Substitutions in an antibody Fv against a DUF2845 domain-containing protein

The target is a DUF2845 domain-containing protein from Marinobacterium stanieri.

Target sequence, possibly a single domain of the protein: MRLVTAVSTAILAAAVSLPATAASVRIDNKIISTGKPASELSSLGRRTYSEMGRVCKRPSNSSCSDSRSGWGRIYQFSKDGRSFTAHVYDGTIVYIKENR

Starting Fv, numbered sequentially along each chain: VH: DVQLQESGPSLVKPSQTLSLTCSVTGDSISRTPWSWIRKFPGNRLEYMGYVYDERYKVYNPSLKSRISITRDTSKNQYYLDLNSVTTEDTATYYCANYGLEYWGQGTLVTVSA VL: DIVLTQSPATLSVTPGNSVSLSCRASQSVIDELHWYQQKSHESPRLLIKFASQRESGIPSRFSGSGSGTDFTLSINSVETEDFGMYFCQQGLLNPRTFGGGTKLEIK

Predicted complex (target, then binder):
Amino acid sequence: MRLVTAVSTAILAAAVSLPATAASVRIDNKIISTGKPASELSSLGRRTYSEMGRVCKRPSNSSCSDSRSGWGRIYQFSKDGRSFTAHVYDGTIVYIKENR
Amino acid sequence: DVQLQESGPSLVKPSQTLSLTCSVTGDSISRTPWSWIRKFPGNRLEYMGYVYDERYKVYNPSLKSRISITRDTSKNQYYLDLNSVTTEDTATYYCANYGLEYWGQGTLVTVSA
Amino acid sequence: DIVLTQSPATLSVTPGNSVSLSCRASQSVIDELHWYQQKSHESPRLLIKFASQRESGIPSRFSGSGSGTDFTLSINSVETEDFGMYFCQQGLLNPRTFGGGTKLEIK
């Protein structure tokens, strides 16, 4: 029983190599996530900042290697006293967070 | 104070490679990407692509098999090579910075037998 | 690709009158829509960036508005130096694309 439970837990833990969960923010009953079209960023309010720069080509919770980086957009948005940072590559949200 | 100047042949035969040079003064080409754009007869503009370095290049998918954009930072120049041209590639070619704020004067390239 | 449709294709105007030029995107570009002027034998000149932000040195008679898919360039009291081609350009999705242009000509 305990060995089967431990093996099952270890097997599940070892067998669970889940892909990284998409980063997301919640606002106004919506969840805006990496991997979604950049047009969804309009829900974060007014764009207050835009910069061209290096961003990940694919959704990421953190930095990525140079070979997986490309030139994209770094945005900030503001709504109702809240502030958000998003990176966009080729029309796709590749990074998103609420600023604190 | 940034200036861009295109140079290269004004006439290219079909099936040949169109090769252009952009010379940049007033800024270093190593810091940001640099673009090529063309304008067809009839006033249609097409963004062709950009180069930052060998790893960071983006080409218009319509040209991907035929286009190469490269640079030489020691000369502060970047280059367009367009392979296997046809008469449909007749256009005025512009170089520009990544933000499309500064443009060269443009050079007309005619593709004709 | 994002298609930008400009209308009208040609706009004839008497100097001193005001005009509006339309640009419609096939999908939302948020506010990554920029306006260029190109006169005969010249390179394109950036007028308006991010839908509504006038570039430094551009006369105040030029203004831009819109977001999402529908954008407008307005020229109040057109001057003779304003005649030429006007293009919109989206910077959100690769490849970057231009509208087909509006020719502004003297009536």
């Amino acid at each position: 029983m305990r060995l089967v439970t431990a093996v099952s837990t270890a097997i599940l833990a070892a067998a669970v190599s889940l892909p990284a969960t998409a980063a997301s923010v919640r606002i106004d009953n919506k969840i805006i996530s990496t991997g979604k079209p950049a047009s969804e960023l309009s829900s974060l309010g007014r764009r207050t900042y835009s910069e061209m720069g290096r961003v990940c080509k694919r959704p990421s919770n953190s930095s990525c290697s140079d070979s997986r980086s490309g030139w994209g957009r770094i945005y900030q948005f503001s709504k109702d006293g809240r502030s958000f940072t998003a990176h966009v590559y080729d029309g796709t949200i590749v990074y998103i967070k609420e600023n604190r | 104070d940034v200036q861009l100047q295109e140079s290269g042949p004004s006439l290219v035969k079909p099936s040949q490679t169109l090769s252009l040079t952009c010379s940049v003064t007033g800024d270093s080409i190593s810091r940001t990407p640099w673009s090529w754009i063309r304008k067809f007869p009839g006033n249609r503009l097409e963004y062709m692509g950009y180069v930052y370095d060998e790893r960071y290049k983006v080409y218009n998918p319509s040209l991907k098999s035929r286009i190469s954009i490269t640079r030489d930072t020691s000369k502060n120049q970047y280059y367009l090579d367009l392979n296997s041209v046809t008469t449909e590639d007749t256009a005025t070619y512009y170089c520009a910075n990544y933000g499309l704020e500064y443009w060269g004067q443009g050079t007309l390239v005619t593709v004709s037998a | 690709d994002i298609v930008l449709t400009q209308s009208p294709a040609t706009l004839s105007v008497t100097p001193g009158n005001s005009v509006s030029l339309s640009c419609r995107a096939s999908q939302s570009v948020i506010d990554e829509l920029h306006w260029y002027q190109q006169k005969s034998h010249e390179s394109p000149r950036l007028l308006i960036k991010f839908a509504s932000q006038r570039e430094s040195g551009i006369p105040s008679r030029f203004s831009g508005s819109g977001s999402g898919t529908d954008f407008t360039l307005s020229i109040n009291s057109v001057e003779t130096e304003d005649f030429g081609m006007y293009f919109c350009q989206q910077g959100l999705l690769n490849p970057r694309t231009f509208g087909g242009g509006t020719k502004l000509e003297i009536k």

All structures and binding outcomes described here are computed predictions, and none is a laboratory measurement.

The first mutant, light-chain G91A in CDR-L3, is predicted to diminish binding relative to the starting design. The glycine has no consistent contact with the target, yet with alanine the model cannot place the Fv reliably. The contacts do not explain the setback, and the starting design remains the running best.

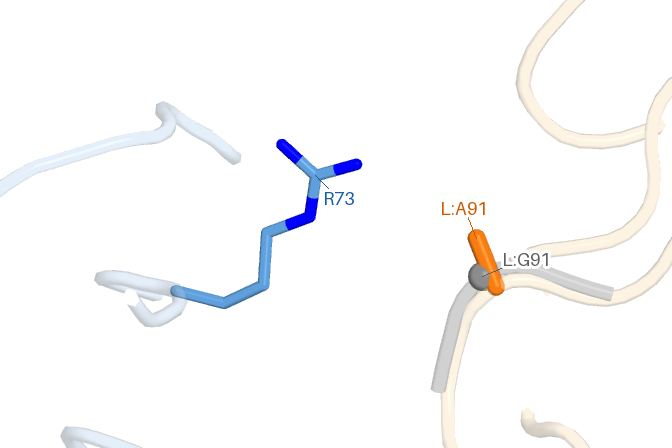
Light-chain G91A is shown beside target Arg73, with the old side chain gray, the new one orange and target residues blue, as in all the close-ups. Here and below, any dashes link polar atoms that lie close in one sampled model; only those that persist from model to model count as bonds in the text.

With light-chain I30K, in CDR-L1, predicted binding is much weaker. Isoleucine rests against Ala38 and Ser39 on a target helix, whereas the lysine mutant has no dependable binding orientation. This patch probably suits a compact, nonpolar side chain better than a long one whose charge needs water around it. Isoleucine stays.

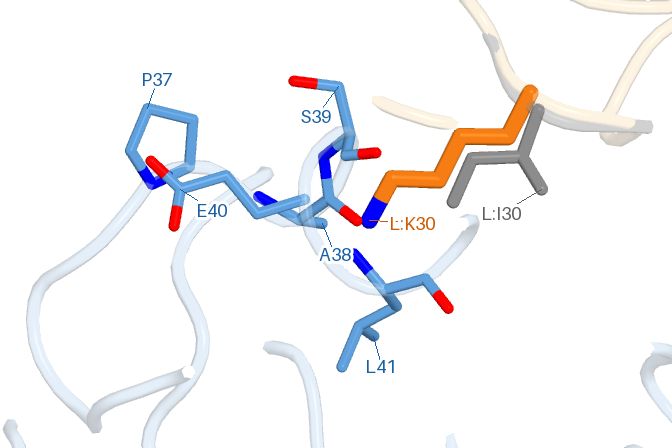
Light-chain I30K is laid onto the earlier design's pose, with target Pro37, Ala38, Ser39, Glu40 and Leu41.

Heavy-chain Y56I, in CDR-H2, outperforms the starting design in silico and becomes the running best. Tyrosine only grazes target Asp66, Ser67 and Trp71, and isoleucine is similarly loose against Asp66, Ser69 and Trp71. Elsewhere, light-chain Leu92 gains packing against target Gly91. A smaller aliphatic side chain may let the Fv settle more comfortably, though the local contacts reveal little.

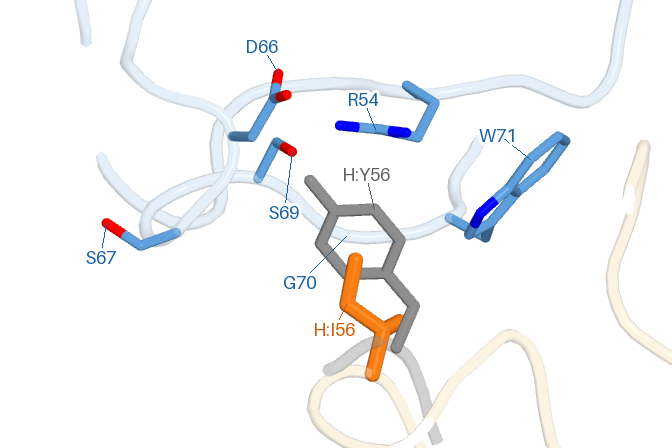
Heavy-chain Y56I appears among target Arg54, Asp66, Ser67, Ser69, Gly70 and Trp71.

On this new background, light-chain G91A leaves predicted binding about the same and is not kept. Alanine brushes target Arg73, where glycine has no lasting contact. Heavy-chain Arg55 meets target Asp66 but also approaches the like charge of target Arg54, which loses its hydrogen bond with heavy-chain Tyr52. These shifts may cancel, and the cost of this alanine appears to depend on the surrounding design.

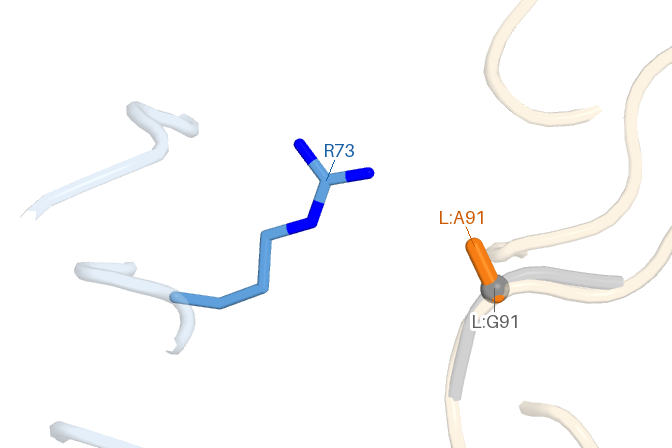
Light-chain G91A is drawn with target Arg73.

Heavy-chain Y52Q, in CDR-H2, is predicted to destabilize the complex. In the running best, tyrosine lies against target Trp71 and hydrogen-bonds to target Arg54, while glutamine keeps only the tryptophan contact. Light-chain Leu93 also moves from target Asp90 to target Gly91, against which light-chain Leu92 no longer packs. An amide probably covers the tryptophan less well than an aromatic ring does, and tyrosine is retained.

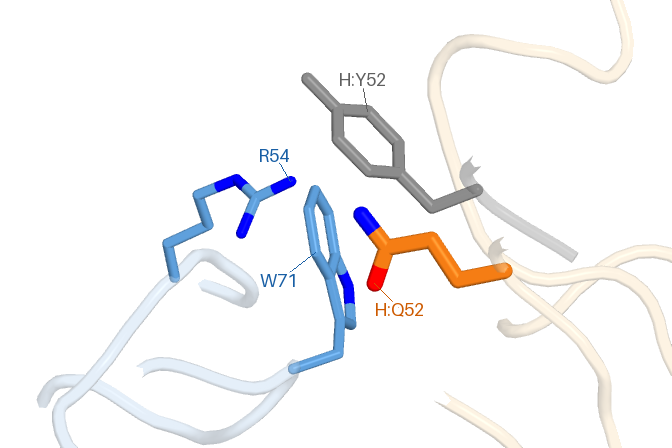
Heavy-chain Y52Q is shown with target Arg54 and Trp71.

The light-chain F50Y mutant, altered in CDR-L2, is less likely to bind, by the model, and is set aside. Both rings contact target Arg47 and Ser50, and tyrosine adds packing and a hydrogen bond with target Arg73. However, heavy-chain Tyr52 loses its bond to target Arg54, light-chain Leu93 leaves target Asp90, and light-chain Leu92 trades packing at target Gly91 for Ala38. Accommodating the hydroxyl may cost more than its new bond returns.

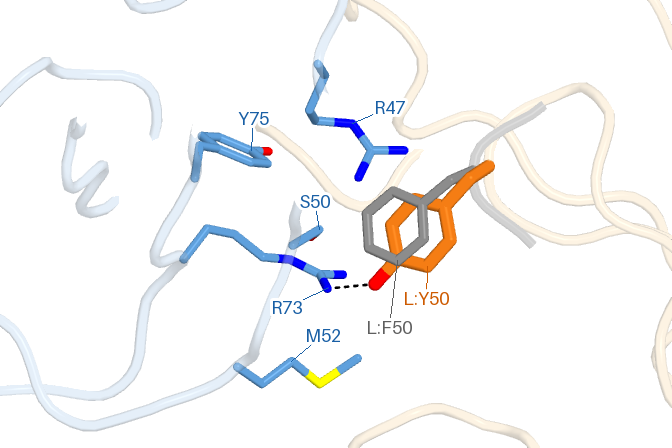
Light-chain F50Y appears with target Arg47, Ser50, Met52, Arg73 and Tyr75.

Heavy-chain I56L is predicted to boost binding and is carried forward. Where isoleucine only skims the surface, leucine sits against target Gly70 and Trp71. Moving the branch one carbon farther from the backbone seems to improve the fit. On the light chain, Ile30 shifts from target Ser39 to Leu41, and Leu92 moves its packing from target Gly91 to Ala38. The hydrogen bond between heavy-chain Tyr52 and target Arg54 disappears here too, suggesting that it is dispensable.

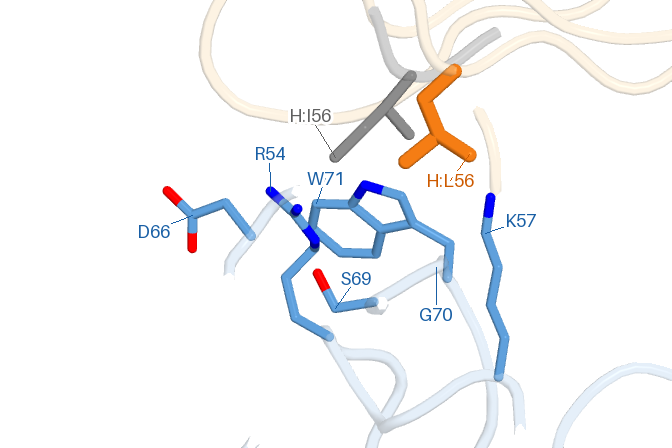
Heavy-chain I56L is drawn among target Arg54, Lys57, Asp66, Ser69, Gly70 and Trp71.

Light-chain L92G, in CDR-L3, underperforms the running best by a wide margin in silico. Leucine touches target Ala38 and forms a backbone-to-backbone hydrogen bond with target Gly91, but the mutant yields no trustworthy arrangement of the complex. Glycine could in principle make the same bond, so lost nonpolar surface or a more flexible loop is the likelier cause. Leucine remains.

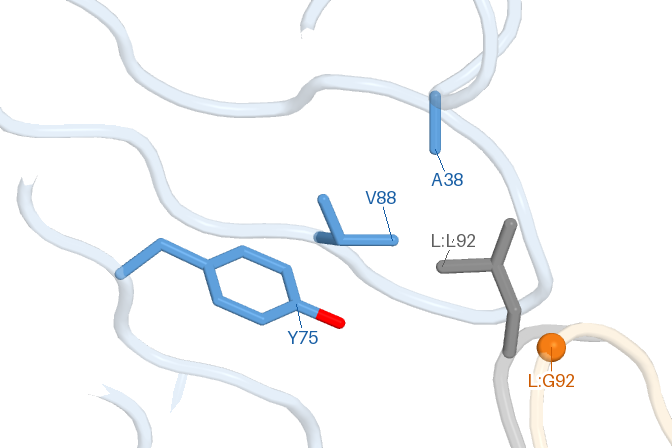
Light-chain L92G is shown near target Ala38, Tyr75 and Val88.

Predicted binding is far weaker with heavy-chain P33R, in CDR-H1, and the substitution is dropped. The proline ring leans on target Trp71, and with arginine the model finds no convincing placement. Proline offers a compact nonpolar surface and restrains its loop, and a long, charged replacement plausibly sacrifices both advantages.

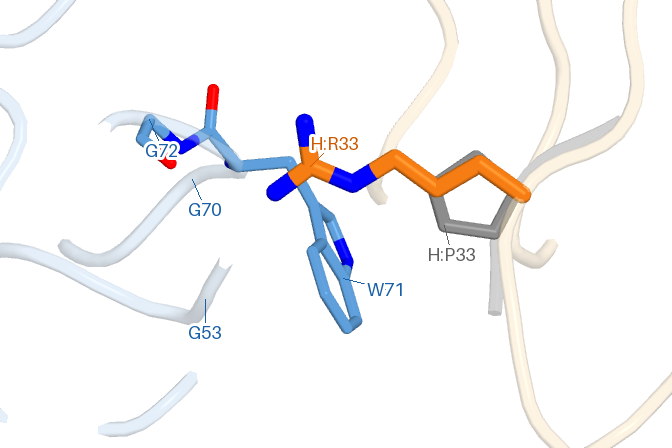
Heavy-chain P33R is laid onto the earlier design's pose, with target Gly53, Gly70, Trp71 and Gly72.

Heavy-chain Y98K, in CDR-H3, is predicted to destabilize the complex severely. Tyrosine spans target Met52 and Trp71, whereas the position of the lysine mutant on the target is uncertain. Methionine and tryptophan both pair well with aromatic rings, and a thin, charged side chain is probably a poor stand-in. The running best is unchanged.

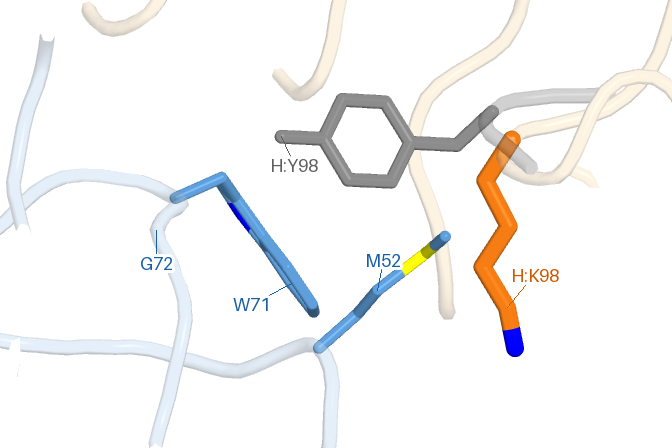
Heavy-chain Y98K is overlaid on the earlier design's pose beside target Met52, Trp71 and Gly72.

The heavy-chain L56F mutant is much less likely to bind, by the model, so leucine stays. Phenylalanine gives up leucine's contacts with target Gly70 and Trp71 and lies against Ser69 instead. Together with the original tyrosine, this suggests that aromatic rings fit this spot poorly and that shape matters beyond hydrophobicity alone.

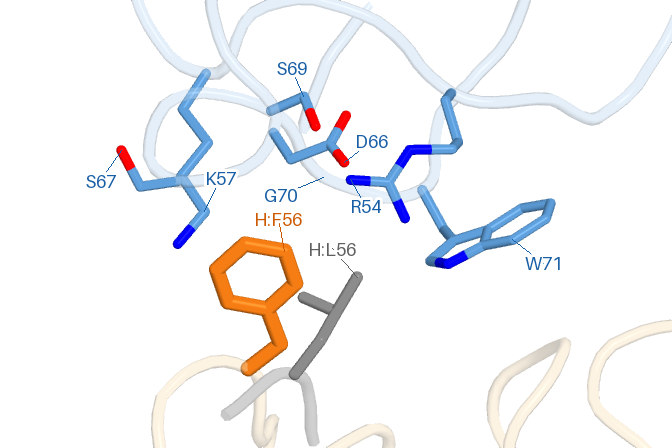
Heavy-chain L56F appears with target Arg54, Lys57, Asp66, Ser67, Ser69, Gly70 and Trp71.

Light-chain E32Y, in CDR-L1, is predicted to diminish binding sharply and is discarded. Glutamate nestles against target Arg73 and Tyr75, forming a salt bridge with the first and a hydrogen bond with the second. The tyrosine mutant cannot be positioned with confidence. Either the lost charge or the added bulk could be responsible.

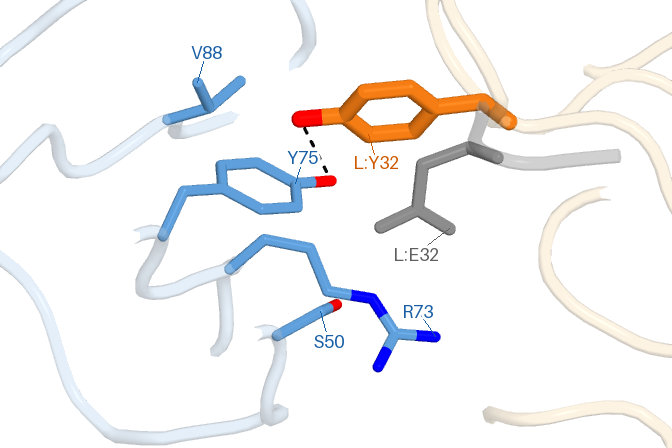
Light-chain E32Y is drawn with target Ser50, Arg73, Tyr75 and Val88.

Light-chain E32Q also underperforms heavily in silico. In place of glutamate's bonds to target Arg73 and Tyr75, there is again no reliable modelled interface. Glutamine is nearly the same size and can still form hydrogen bonds, so the negative charge, absent from both replacements, is probably what this position needs. Glutamate is kept.

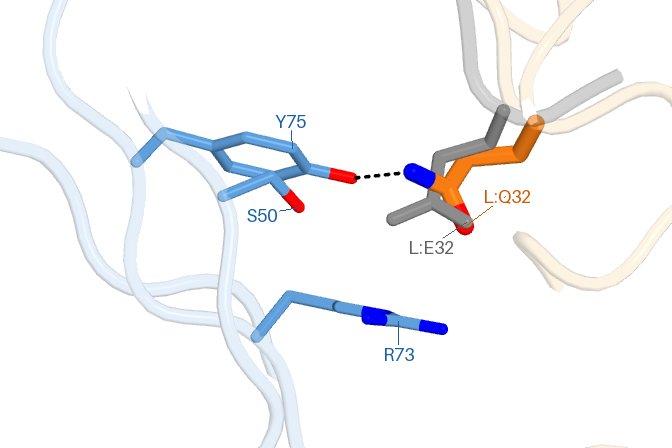
Light-chain E32Q is shown beside target Ser50, Arg73 and Tyr75.

Light-chain S28R, in CDR-L1, makes little difference to predicted binding and is not adopted. Serine lightly touches target Ser39, while arginine makes fuller contact there and hydrogen-bonds to target Ser42. Such contacts, likely exposed to water, may only just repay the cost of ordering a flexible side chain.

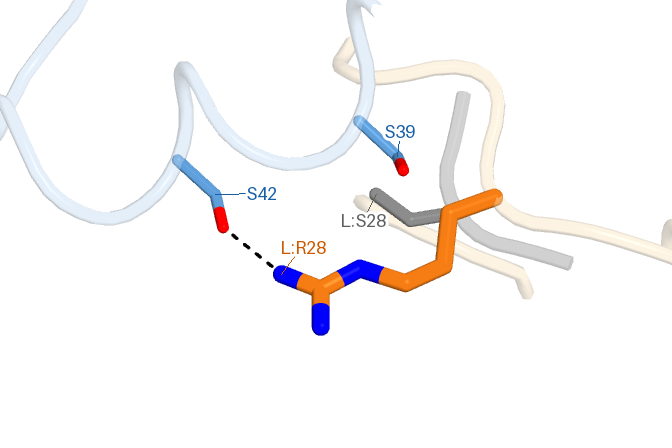
Light-chain S28R appears with target Ser39 and Ser42.

With heavy-chain Y52R, predicted binding is far weaker, and tyrosine stays. Its contact with target Trp71 gives way to a salt bridge between the arginine and target Glu51, with the Fv in a different orientation. The new charge pair apparently cannot make up for the original arrangement. As with glutamine here, the result points to a need for the aromatic ring.

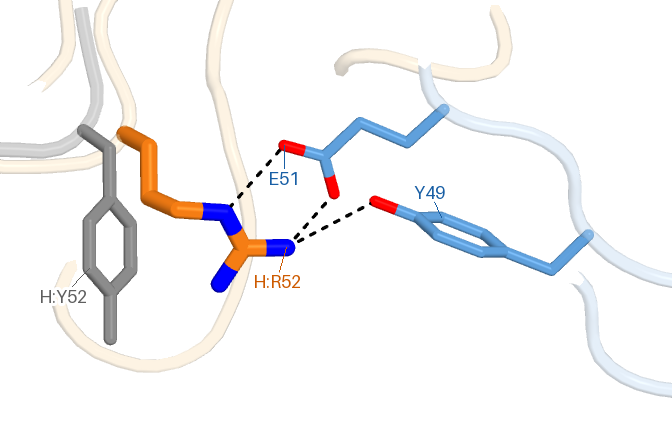
Heavy-chain Y52R is shown with target Tyr49 and Glu51, the old binder laid onto the new pose.

Light-chain P95V, in CDR-L3, is predicted to stabilize the complex greatly and becomes the running best. Neither proline nor valine holds a persistent contact with the target. However, neighboring light-chain Asn94 gains packing and a hydrogen bond with target Tyr89, and heavy-chain Leu56 now reaches target Arg54. The benefit therefore looks indirect: releasing proline's backbone constraint may let the loop, and the Fv with it, seat more closely.

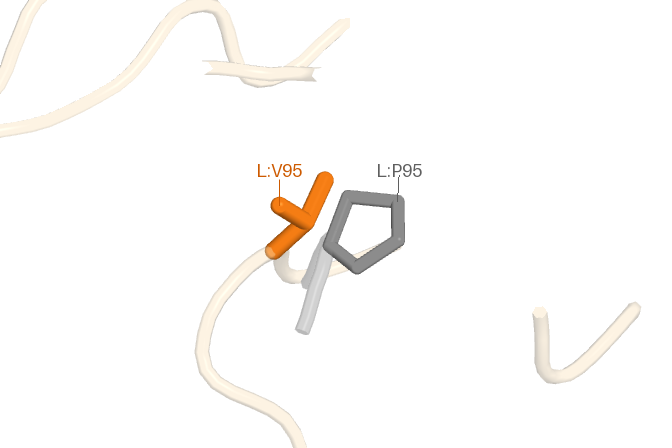
Light-chain P95V is shown with the old binder laid onto the new pose and no target residue near enough to draw.

The light-chain G91R mutant performs about as well as the running best in silico, and glycine is retained. In this background both residues hydrogen-bond through the backbone to target Arg73. Arginine adds contact with target Met52 but brings its positive charge near that same Arg73, and heavy-chain Leu56 loses touch with target Gly70. The gains and losses plausibly balance.

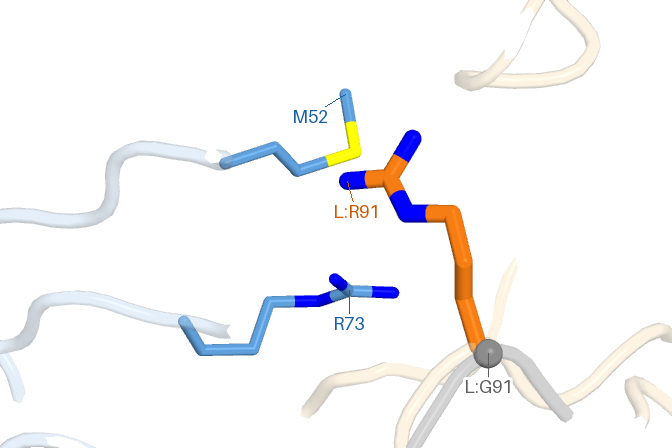
Light-chain G91R is drawn with target Met52 and Arg73.

Heavy-chain Y102F, in CDR-H3, leaves predicted binding essentially unchanged and is not carried forward. Neither ring engages the target consistently, so the hydroxyl probably contributes little to the interface.

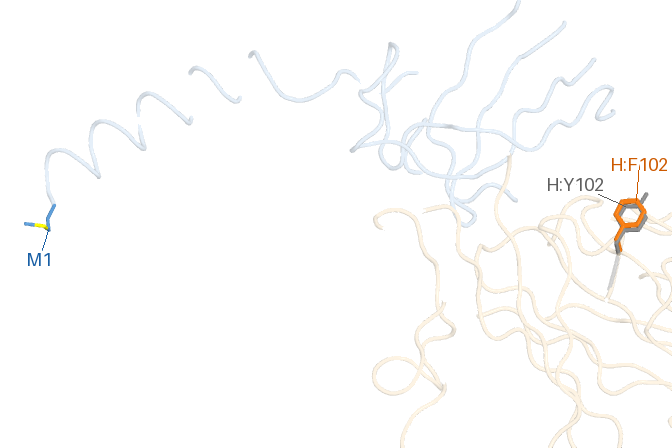
Heavy-chain Y102F appears with target Met1.

The best design overall is Y56L/P95V, with the first substitution on the heavy chain and the second on the light chain. Its predicted binding is far stronger than that of the starting design, and its interface is modelled with confidence.

Final Fv: VH: DVQLQESGPSLVKPSQTLSLTCSVTGDSISRTPWSWIRKFPGNRLEYMGYVYDERLKVYNPSLKSRISITRDTSKNQYYLDLNSVTTEDTATYYCANYGLEYWGQGTLVTVSA VL: DIVLTQSPATLSVTPGNSVSLSCRASQSVIDELHWYQQKSHESPRLLIKFASQRESGIPSRFSGSGSGTDFTLSINSVETEDFGMYFCQQGLLNVRTFGGGTKLEIK

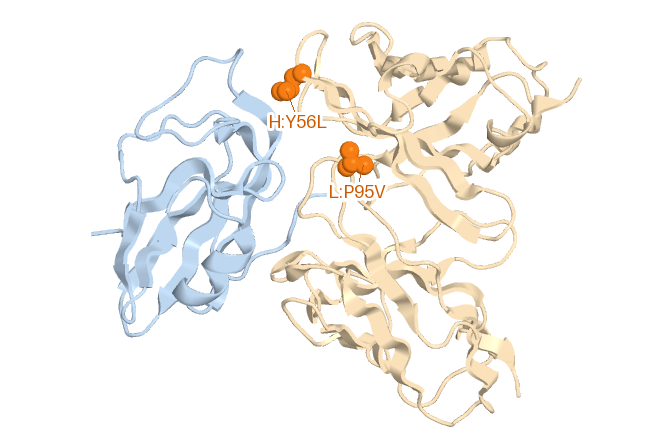
The whole final complex is shown with the target pale blue, the binder pale orange and the side chains of heavy-chain Y56L and light-chain P95V as orange spheres.

The predictions favor a binder that surrounds target Trp71 with close-fitting, largely nonpolar surfaces, supplied here by heavy-chain Thr32, Pro33, Tyr52, Leu56 and Tyr98. On that chain they favor proline at 33, aromatic rings at 52 and 98, the latter also covering target Met52, and leucine over isoleucine or an aromatic residue at 56.

On the light chain, they favor the negative charge of Glu32 facing target Arg73 and Tyr75, aliphatic Ile30 and Leu92 against the target helix around Ala38, and phenylalanine over tyrosine at 50. Light-chain Asp31 keeps a salt bridge with target Arg47, though no mutant tests its worth. Valine is preferred to proline at light-chain 95, probably because it helps the adjacent Asn94 reach target Tyr89, and neither alanine nor arginine improves on light-chain Gly91.

The predictions argue against putting lysine or arginine into the nonpolar contacts at target Trp71 and Ala38, neutralizing light-chain Glu32, or removing the side chain of light-chain Leu92. An added hydrogen bond or salt bridge does not by itself strengthen predicted binding, so the favored approach is to preserve the existing packing and charge pairing while refining side-chain and loop shape around them.